# Reading a nanobody's interface with SprT

The target is the bacterial transcription elongation protein SprT: MSEITYKSKLYTVIREAYKHDQRVEDYLKFRVYYEKKSVRSFGATYTPENKTIRMLLNGTNYEDLLLSVLIHEATHHVQYVMEGKTDHSPNFRNIQKKLLFTAMNLKYINPFKLKAYYKYLSSYSEASKVIQMIEEYVKGKEQDCFFTGYIIPYDKNEIAKLKEAGYKYCKHGVRGLSNIWYKFSNIKEKPLYTSDACVILQD

The starting binder is a nanobody: DVQLVESGGGVVQPGGSLRLSCVASGYSIRSFDMGWYRQAPGKEREKVAHIDGFGNTDYADSAKGRFTISRDESKNTVYLQMNSLRPEDTAAYYCRAEEMFDMKSYWGQGTLVTVSS

The two are predicted to dock like this:
């Protein structure tokens, strides 16, 4: 992913996250400066005095992680515009979460891929907070979606109908249920035609 | 906070070998770009070797072919294997950790290496 693409994605995330905020144009007033070093590392820092994010770009395989690092630094800028501070306070974390959720909604960050990167980084304080945000994001999506589930006796034809309609099988654990064919959707689905032996669970 | 403790320094003859260790506490070494630096008396501190959180390495020209940086994540430790030592390698050796977020740096106290005939 090019340097231009990271900058463009970062600005798009901020604009979308704060599109109804009268200060959104101030949240976008920062520069992104790319620096290449002889060492193979990446990272970023924000300098409030000149409203500049400096980033080191090495390797391309860490795109979701790098964007999340840039979101961390952009969070400092948004915080600086709001309250004149560049710390890791609860307000910093609220801003970071809003930007991170926006990036995930835009599909710029895969939450499962990012979580895997942060788990690899282990128990570092930043990693644990971002993992919590990702877990909250995923849980919120499940809670915001309509749930439809079928508990059915084995029937090859009925299972084929569920598979064709996009249902997945869970042996254990979806909403505390077991041996269930389930689907999350953004609309309440009309129940499929099934036999009298079917138990249908809907929100 | 991050704390770094170096060990393994000492006195060796030219052509000898030493292995330096840097034990990190408070955080995983995978979270940092880790490096070894050295400072001889009256000289500026200079980079010797570097390993990033994903295992990629880089070396100063003076160290290439003689020194190897490595890590053991289970012991949260970074090593510098120094072979074919020369008198000009005499210095205090420092471990450095740098975060990818905010690029904050942490330094160890150093360990002395003396190469003398």
């Amino acid at each position: 992913m090019s340097e231009i693409t990271y900058k463009s994605k970062l600005y798009t995330v901020i604009r979308e996250a704060y599109k109804h905020d009268q200060r959104v144009e101030d949240y976008l007033k920062f520069r992104v400066y790319y620096e290449k070093k002889s060492v193979r590392s990446f990272g970023a820092t924000y300098t409030p005095e000149n409203k500049t994010i400096r980033m080191l770009l090495n390797g391309t395989n860490y795109e979701d992680l790098l964007l999340s690092v840039l979101i961390h630094e952009a969070t400092h800028h948004v915080q600086y515009v709001m309250e004149g501070k560049t710390d890791h306070s609860p307000n910093f974390r609220n801003i970071q979460k809003k930007l991170l959720f926006t990036a995930m909604n835009l599909k710029y960050i895969n939450p499962f891929k990012l979580k895997a990167y942060y788990k690899y980084l282990s128990s570092y304080s930043e990693a644990s907070k971002v993992i919590q945000m990702i877990e909250e994001y995923v849980k919120g999506k499940e809670q915001d979606c309509f749930f439809t589930g079928y508990i059915i006796p084995y029937d090859k034809n009925e299972i084929a109908k569920l598979k064709e309609a996009g249902y997945k099988y869970c042996k254990h654990g979806v909403r505390g249920l077991s041996n269930i064919w389930y689907k999350f959707s953004n609309i309440k689905e009309k129940p499929l035609y099934t036999s009298d032996a079917c138990v249908i669970l809907q929100d | 906070d991050v704390q770094l403790v170096e060990s393994g320094g000492g006195v060796v003859q030219p052509g000898g070998s030493l292995r330096l260790s840097c034990v990190a506490s408070g955080y995983s070494i995978r979270s940092f770009d880790m490096g070894w630096y050295r400072q001889a008396p009256g000289k500026e501190r200079e980079k010797v070797a570097h390993i990033d959180g994903f295992g990629n390495t880089d070396y100063a020209d003076s160290a290439k072919g003689r020194f190897t940086i490595s890590r053991d994540e289970s012991k949260n430790t970074v090593y510098l294997q120094m072979n074919s030592l020369r008198p000009e390698d005499t210095a205090a050796y420092y471990c450095r950790a740098e975060e990818m977020f905010d690029m904050k740096s942490y330094w160890g106290q150093g360990t002395l290496v003396t190469v003398s005939s």

The target site combines a strand region around Phe42 to Thr45, a helix bearing Leu65, Val69, His72, Glu73 and His76, and a tyrosine-rich stretch from Tyr117 to Tyr124. Numbering is sequential along each chain, not an antibody scheme. Every structure and binding effect here is computed, not measured.

Each step swaps binder residues in the best design so far and is compared with that design.

## Step 1

What follows from p.Ser28Pro and p.Met103Leu? Ser28 has no steady contact, while Met103 in CDR3 lies against target Gly43, Ala44, Thr45 and Leu56.

Prediction: The modelled interaction gets stronger, and both swaps carry forward. Leu103 keeps those partners and adds a backbone hydrogen bond to Ala44, while Pro28 stays clear of the target. Leucine's lower flexibility may help, though proline could also steady CDR1.

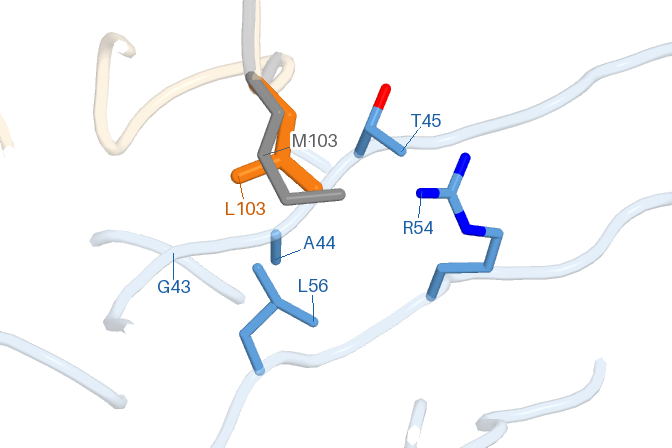
Swap p.Met103Leu beside target Gly43, Ala44, Thr45 and Leu56, with the old side chain gray, the new orange and the target blue. The close-ups each come from a single predicted structure, whose polar contacts are dashed; only those that persist from model to model count as bonds in the text.

## Step 2

How do p.Asp33Trp, p.Phe54Leu and p.Asp102Leu fare? Asp33 grazes target Arg40 to Phe42. Phe54 in CDR2 meets Tyr62, Leu65, Tyr117, Tyr120 and Leu121, and Asp102 hydrogen-bonds to His72, His76 and His88.

Prediction: They are expected to reduce affinity sharply, and no reliable pose emerges. Leucine cannot reproduce aspartate's bonds to the histidines, one plausible cause among three.

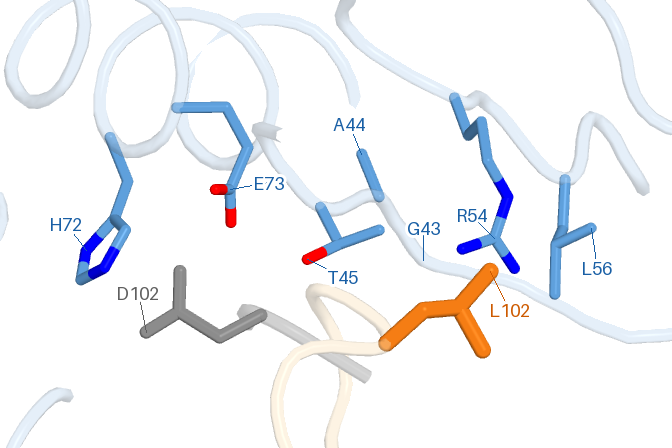
Swap p.Asp102Leu, overlaid on the earlier pose, near target Ala44, His72 and Glu73.

## Step 3

What about p.Arg30Lys, p.Ser31Ala and p.Leu103Val? In CDR1, Arg30 and Ser31 hydrogen-bond to the backbones of target Tyr120 and Leu121, respectively. Leu103 covers the strand.

Prediction: The variant is far less likely to bind, by the model, and its placement is uncertain. These conservative swaps remove a guanidinium, a hydroxyl and some reach, any of which may matter.

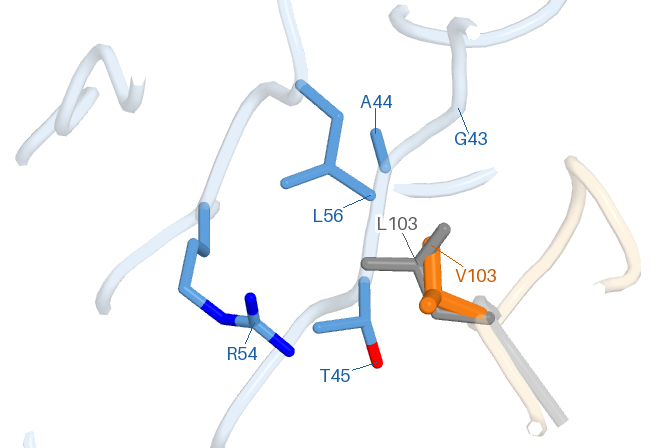
Swap p.Leu103Val beside target Gly43, Ala44, Thr45 and Leu56.

## Step 4

How does CDR3 respond to p.Glu98Arg, p.Met100Ile and p.Phe101His? Glu98 hydrogen-bonds to target Ser41. Met100 touches Phe42, Leu65, Val69 and Leu121, and Phe101 touches Val69, His72, Tyr118, Tyr124 and Glu126.

Prediction: The trio is expected to enhance affinity and carries forward. Arg98 keeps the Ser41 bond, Ile100 gives up Leu121, and His101 trades its Tyr124 contact for a hydrogen bond to Tyr118. A polar ring may suit this partly polar pocket, though its contribution is not isolated.

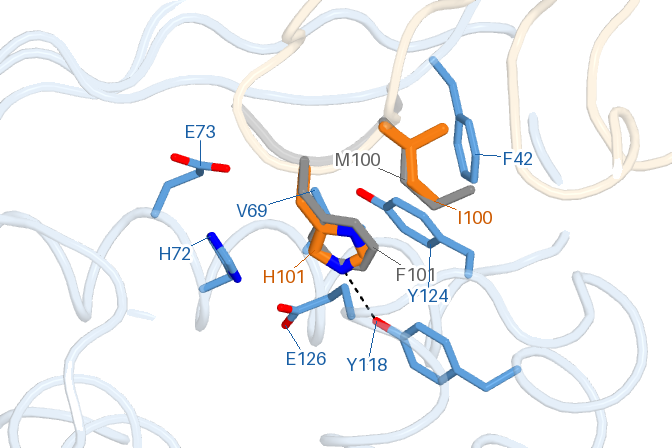
Swaps p.Phe101His and p.Met100Ile among target Phe42, Val69, His72 and Tyr118.

## Step 5

What do p.Arg30Trp, p.Asp58Tyr and p.His101Pro do? Arg30 bonds to target Tyr120's backbone, Asp58 to Arg40's backbone, and His101 to Tyr118.

Prediction: The modelled interaction gets much weaker, with no dependable pose. Each swap threatens a hydrogen bond, and proline may also distort CDR3.

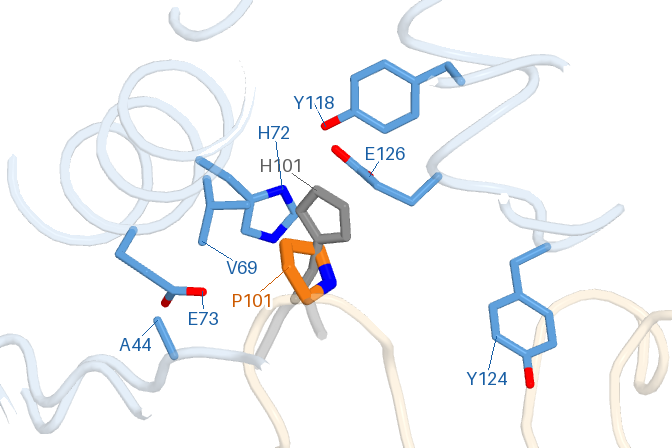
Swap p.His101Pro near target Val69, His72 and Tyr118.

## Step 6

Where do p.Phe54Arg, p.Ile100Phe and p.Asp102Ala lead? Phe54 and Ile100 share target Leu65 as a partner, while Asp102 engages the histidines.

Prediction: Binding becomes far less likely, by the model, which cannot settle on a complex. Charge in a hydrophobic patch, crowding at 100 and the missing carboxylate are all candidate causes.

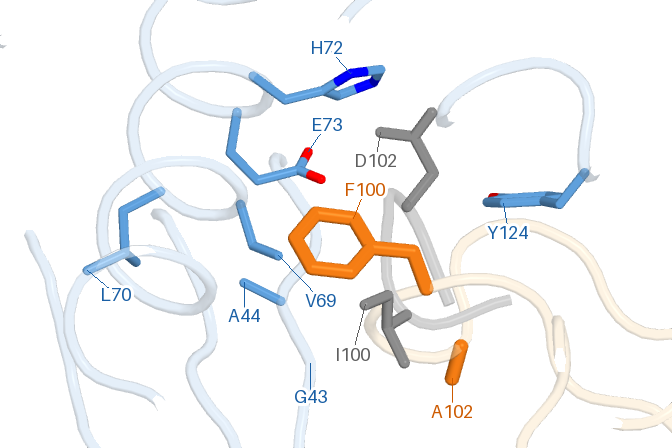
Swaps p.Ile100Phe and p.Asp102Ala, overlaid on the earlier pose, near target Val69, His72 and Glu73.

## Step 7

What comes of p.Arg30Phe and p.Leu103Lys? Arg30 rests on target Tyr120 and Leu121, and Leu103 on the strand and Leu56.

Prediction: The pair is expected to reduce affinity greatly, leaving the pose unresolved. Phenylalanine cannot supply arginine's hydrogen bond, and lysine may put charge where a nonpolar group fits.

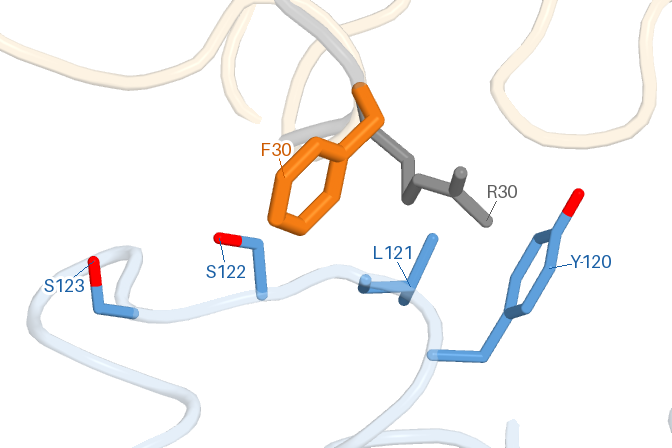
Swap p.Arg30Phe, overlaid on the earlier pose, beside target Tyr120 and Leu121.

## Step 8

How do two amides, p.Arg30Asn and p.Asp102Gln, behave? Arg30 reaches target Tyr120. Asp102 bonds to the histidines but also sits near the like-charged Glu73.

Prediction: The modelled interaction is far weaker, and no trustworthy pose appears. Any relief of repulsion may be outweighed by disturbed histidine bonds or the shorter side chain at 30.

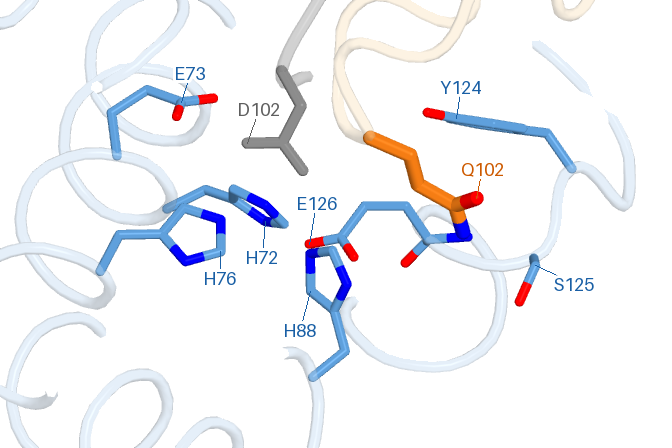
Swap p.Asp102Gln, overlaid on the earlier pose, among target His72, Glu73, His76 and His88.

## Step 9

What if p.Arg30Asn comes with p.Asp58Asn instead? Arg30 holds target Tyr120, while Asp58 touches Val39 and bonds to Arg40's backbone.

Prediction: This variant is much less likely to bind, by the model. Asn30 only brushes Tyr120 and Leu121, and Asn58 touches Arg40 without the bond. Binder Tyr27 and Ser31 also lose contacts, suggesting that CDR1 loosens.

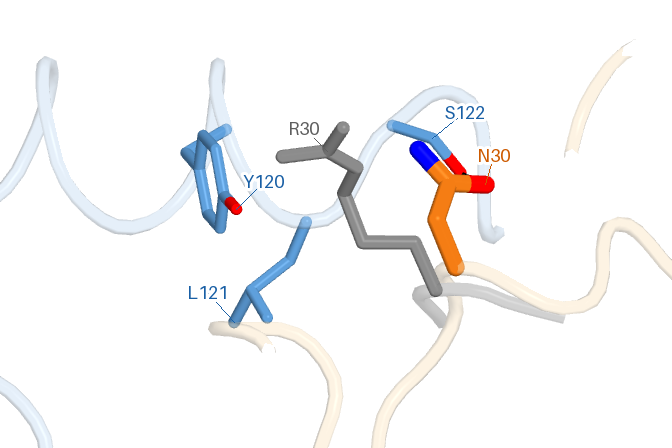
Swap p.Arg30Asn beside target Tyr120, Leu121 and Ser122.

## Step 10

What is the effect of p.Tyr27Leu and p.Asp33Glu? Tyr27 leans on target Tyr124, while Asp33 scarcely reaches Ser41 and Phe42.

Prediction: The swaps are expected to enhance affinity, and both carry forward. Leu27 has no steady contact, but Glu33 hydrogen-bonds to Ser41, and binder Asp52 now meets Phe42. Glutamate's extra methylene plausibly supplies the reach, though the pair is tested only together.

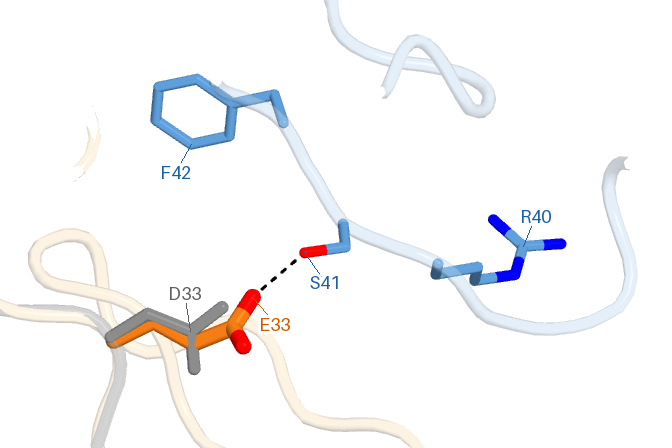
Swap p.Asp33Glu beside target Arg40, Ser41 and Phe42.

## Step 11

How do p.Glu99Asp, p.Ile100Asn and p.Leu103Phe play out? Glu99 hydrogen-bonds to target Tyr124, Ile100 nestles against Phe42, Leu65 and Val69, and Leu103 lines the strand.

Prediction: The modelled interaction weakens greatly, without a credible pose. Aspartate may fall short, asparagine is polar for a greasy pocket, and phenylalanine may be too bulky.

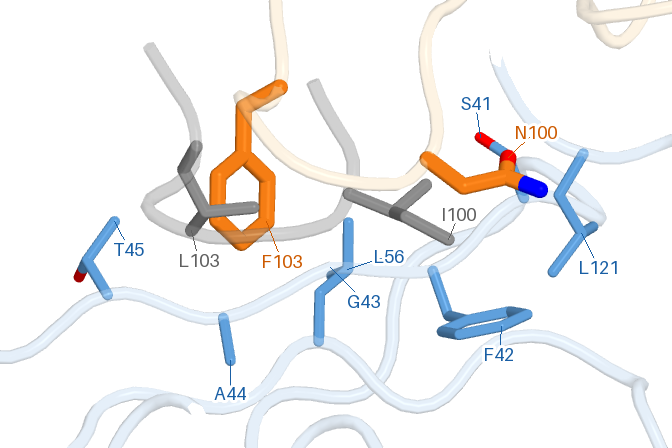
Swaps p.Leu103Phe and p.Ile100Asn near target Phe42, Ala44 and Leu56.

## Step 12

What do p.Phe54Leu and p.Asp102Leu do without Trp33? Phe54 meets target Phe42, Tyr62, Leu65, Tyr117 and Tyr120, and Asp102 holds the histidines.

Prediction: They are expected to reduce affinity steeply, and the pose is again uncertain. Losing the ring, the carboxylate or both apparently suffices in this background.

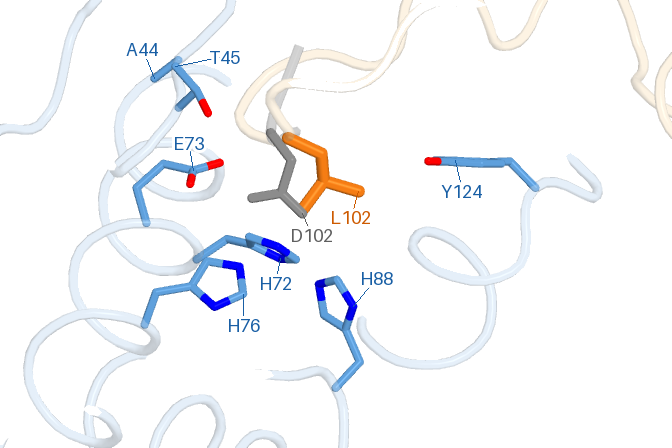
Swap p.Asp102Leu, overlaid on the earlier pose, among target His72, His76 and His88.

## Step 13

What about p.Phe54Tyr and p.Ile100Phe? Both original residues touch target Phe42 and Leu65, and Ile100 also reaches Val69.

Prediction: Binding is much less likely, by the model. Tyr54 gains a hydrogen bond to Tyr117's backbone but leaves Phe42. Phe100 trades Leu65 and Val69 for Leu121, and binder Arg98 loses its Ser41 bond. The larger groups seem to disturb the fit more than new bonds repay.

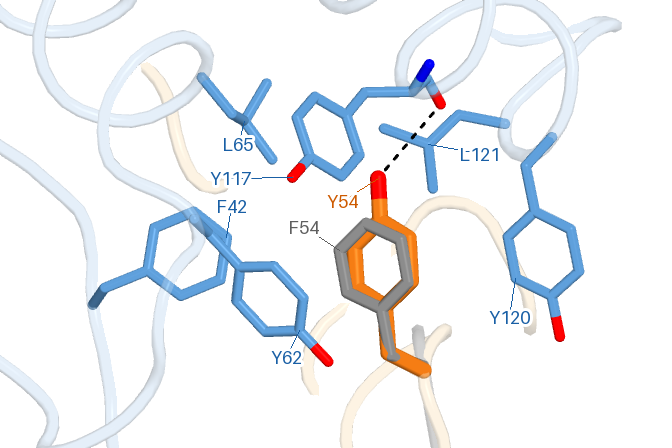
Swap p.Phe54Tyr among target Phe42, Tyr62, Leu65, Tyr117 and Tyr120.

## Step 14

What follows from p.Arg30Lys, p.Ser31Arg and p.Leu103Ile? Arg30 and Ser31 bond to the target backbone at Tyr120 and Leu121, while Leu103 covers Gly43 to Thr45.

Prediction: The modelled interaction gets far weaker, with no reliable placement. The CDR1 bonds may be disrupted, or isoleucine, branched near the backbone like valine, may fit the strand poorly.

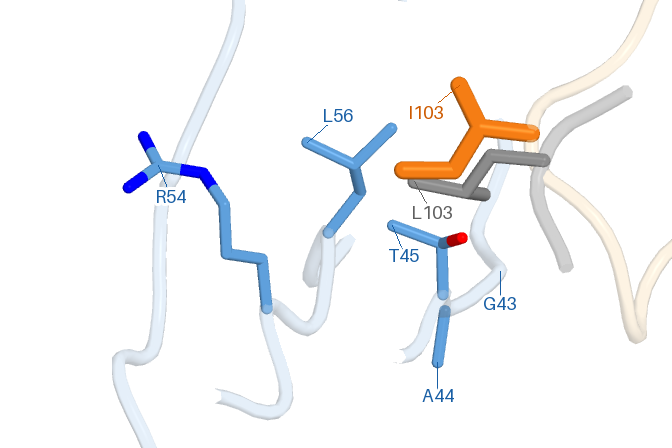
Swap p.Leu103Ile beside target Gly43, Ala44, Thr45 and Leu56.

## Step 15

How do p.Ser31Ile and p.Arg98Leu fare? Ser31 bonds to target Leu121's backbone, and Arg98 to Ser41 and Phe42's backbone.

Prediction: They are expected to reduce affinity markedly, and no convincing complex forms. Neither new side chain can hydrogen-bond, a likely cost at both sites.

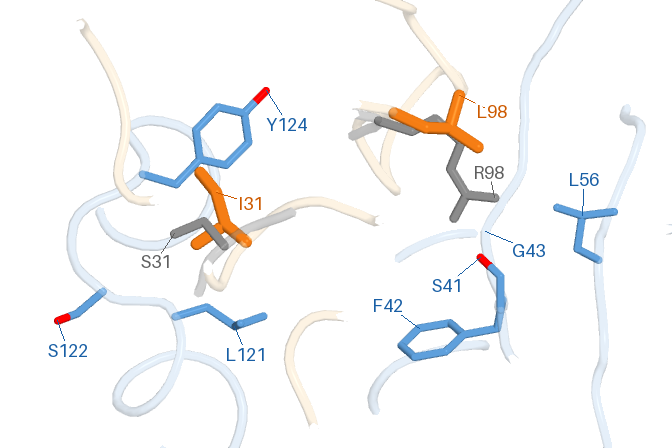
Swaps p.Ser31Ile and p.Arg98Leu near target Ser41, Phe42, Leu121 and Tyr124.

## Step 16

What happens with p.Ile100Ala and p.Leu103Asp? Ile100 contacts target Phe42, Leu65 and Val69, and Leu103 contacts the strand and Leu56.

Prediction: The variant is far less likely to bind, by the model, and lacks a settled pose. Alanine probably leaves a cavity, while aspartate replaces nonpolar packing with charge.

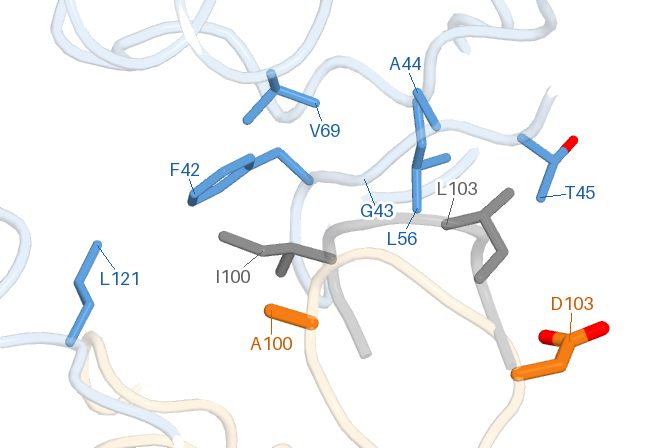
Swaps p.Ile100Ala and p.Leu103Asp near target Phe42, Ala44, Leu56 and Val69.

## Step 17

What do p.Phe32Trp and p.Leu103Tyr bring? Phe32 rests against target Tyr124, and Leu103 against the strand and Leu56.

Prediction: The modelled interaction becomes much weaker. Trp32 leaves Tyr124 and only skims Ser122. Tyr103 stays on the strand but exchanges packing against Leu56 for a bond to its backbone. Either larger ring may spoil the fit.

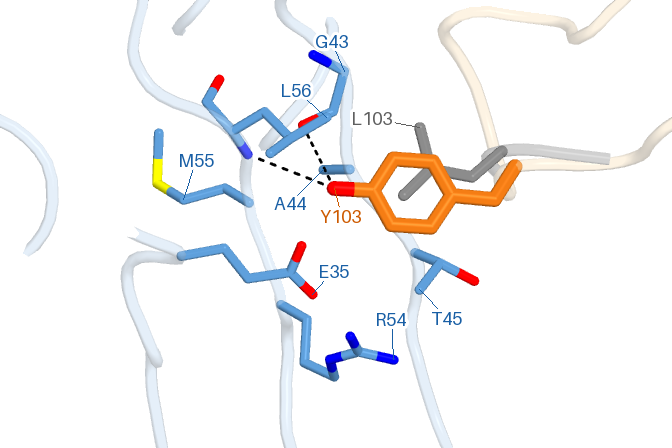
Swap p.Leu103Tyr beside target Gly43, Ala44, Thr45 and Leu56.

## What the predictions favor

The best design overall combines steps 1, 4 and 10. It has a confidently modelled interface and is predicted to bind far better than the start: DVQLVESGGGVVQPGGSLRLSCVASGLPIRSFEMGWYRQAPGKEREKVAHIDGFGNTDYADSAKGRFTISRDESKNTVYLQMNSLRPEDTAAYYCRAREIHDLKSYWGQGTLVTVSS

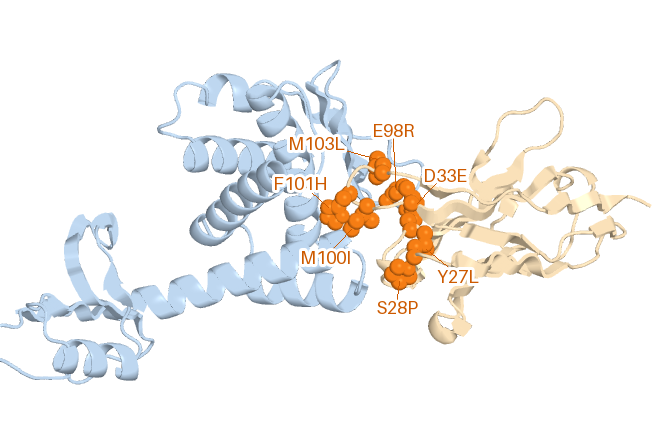
The whole final complex, with the target pale blue, the binder pale orange and side chains that differ from the start as orange spheres.

Because swaps come in groups, these preferences are inferences. The predictions favor a CDR3 with Ile100 against target Phe42, Leu65 and Val69, His101 bonding to Tyr118, Asp102 among the histidines, and Leu103 along the strand. Binder Phe54 supplies a plain aromatic ring for the neighboring hydrophobic patch.

Around that core, they favor polar side chains of the right length: Arg30, Ser31 and Glu99 for the target's Tyr120 to Tyr124 stretch, and Glu33, Asp58 and Arg98 for Arg40 to Phe42.

They disfavor stripping these hydrogen-bonding groups, neutralizing Asp102, and placing polar, undersized or aromatic side chains at 100 or 103. At this site, even a conservative swap or an added hydrogen bond can accompany much weaker predicted binding.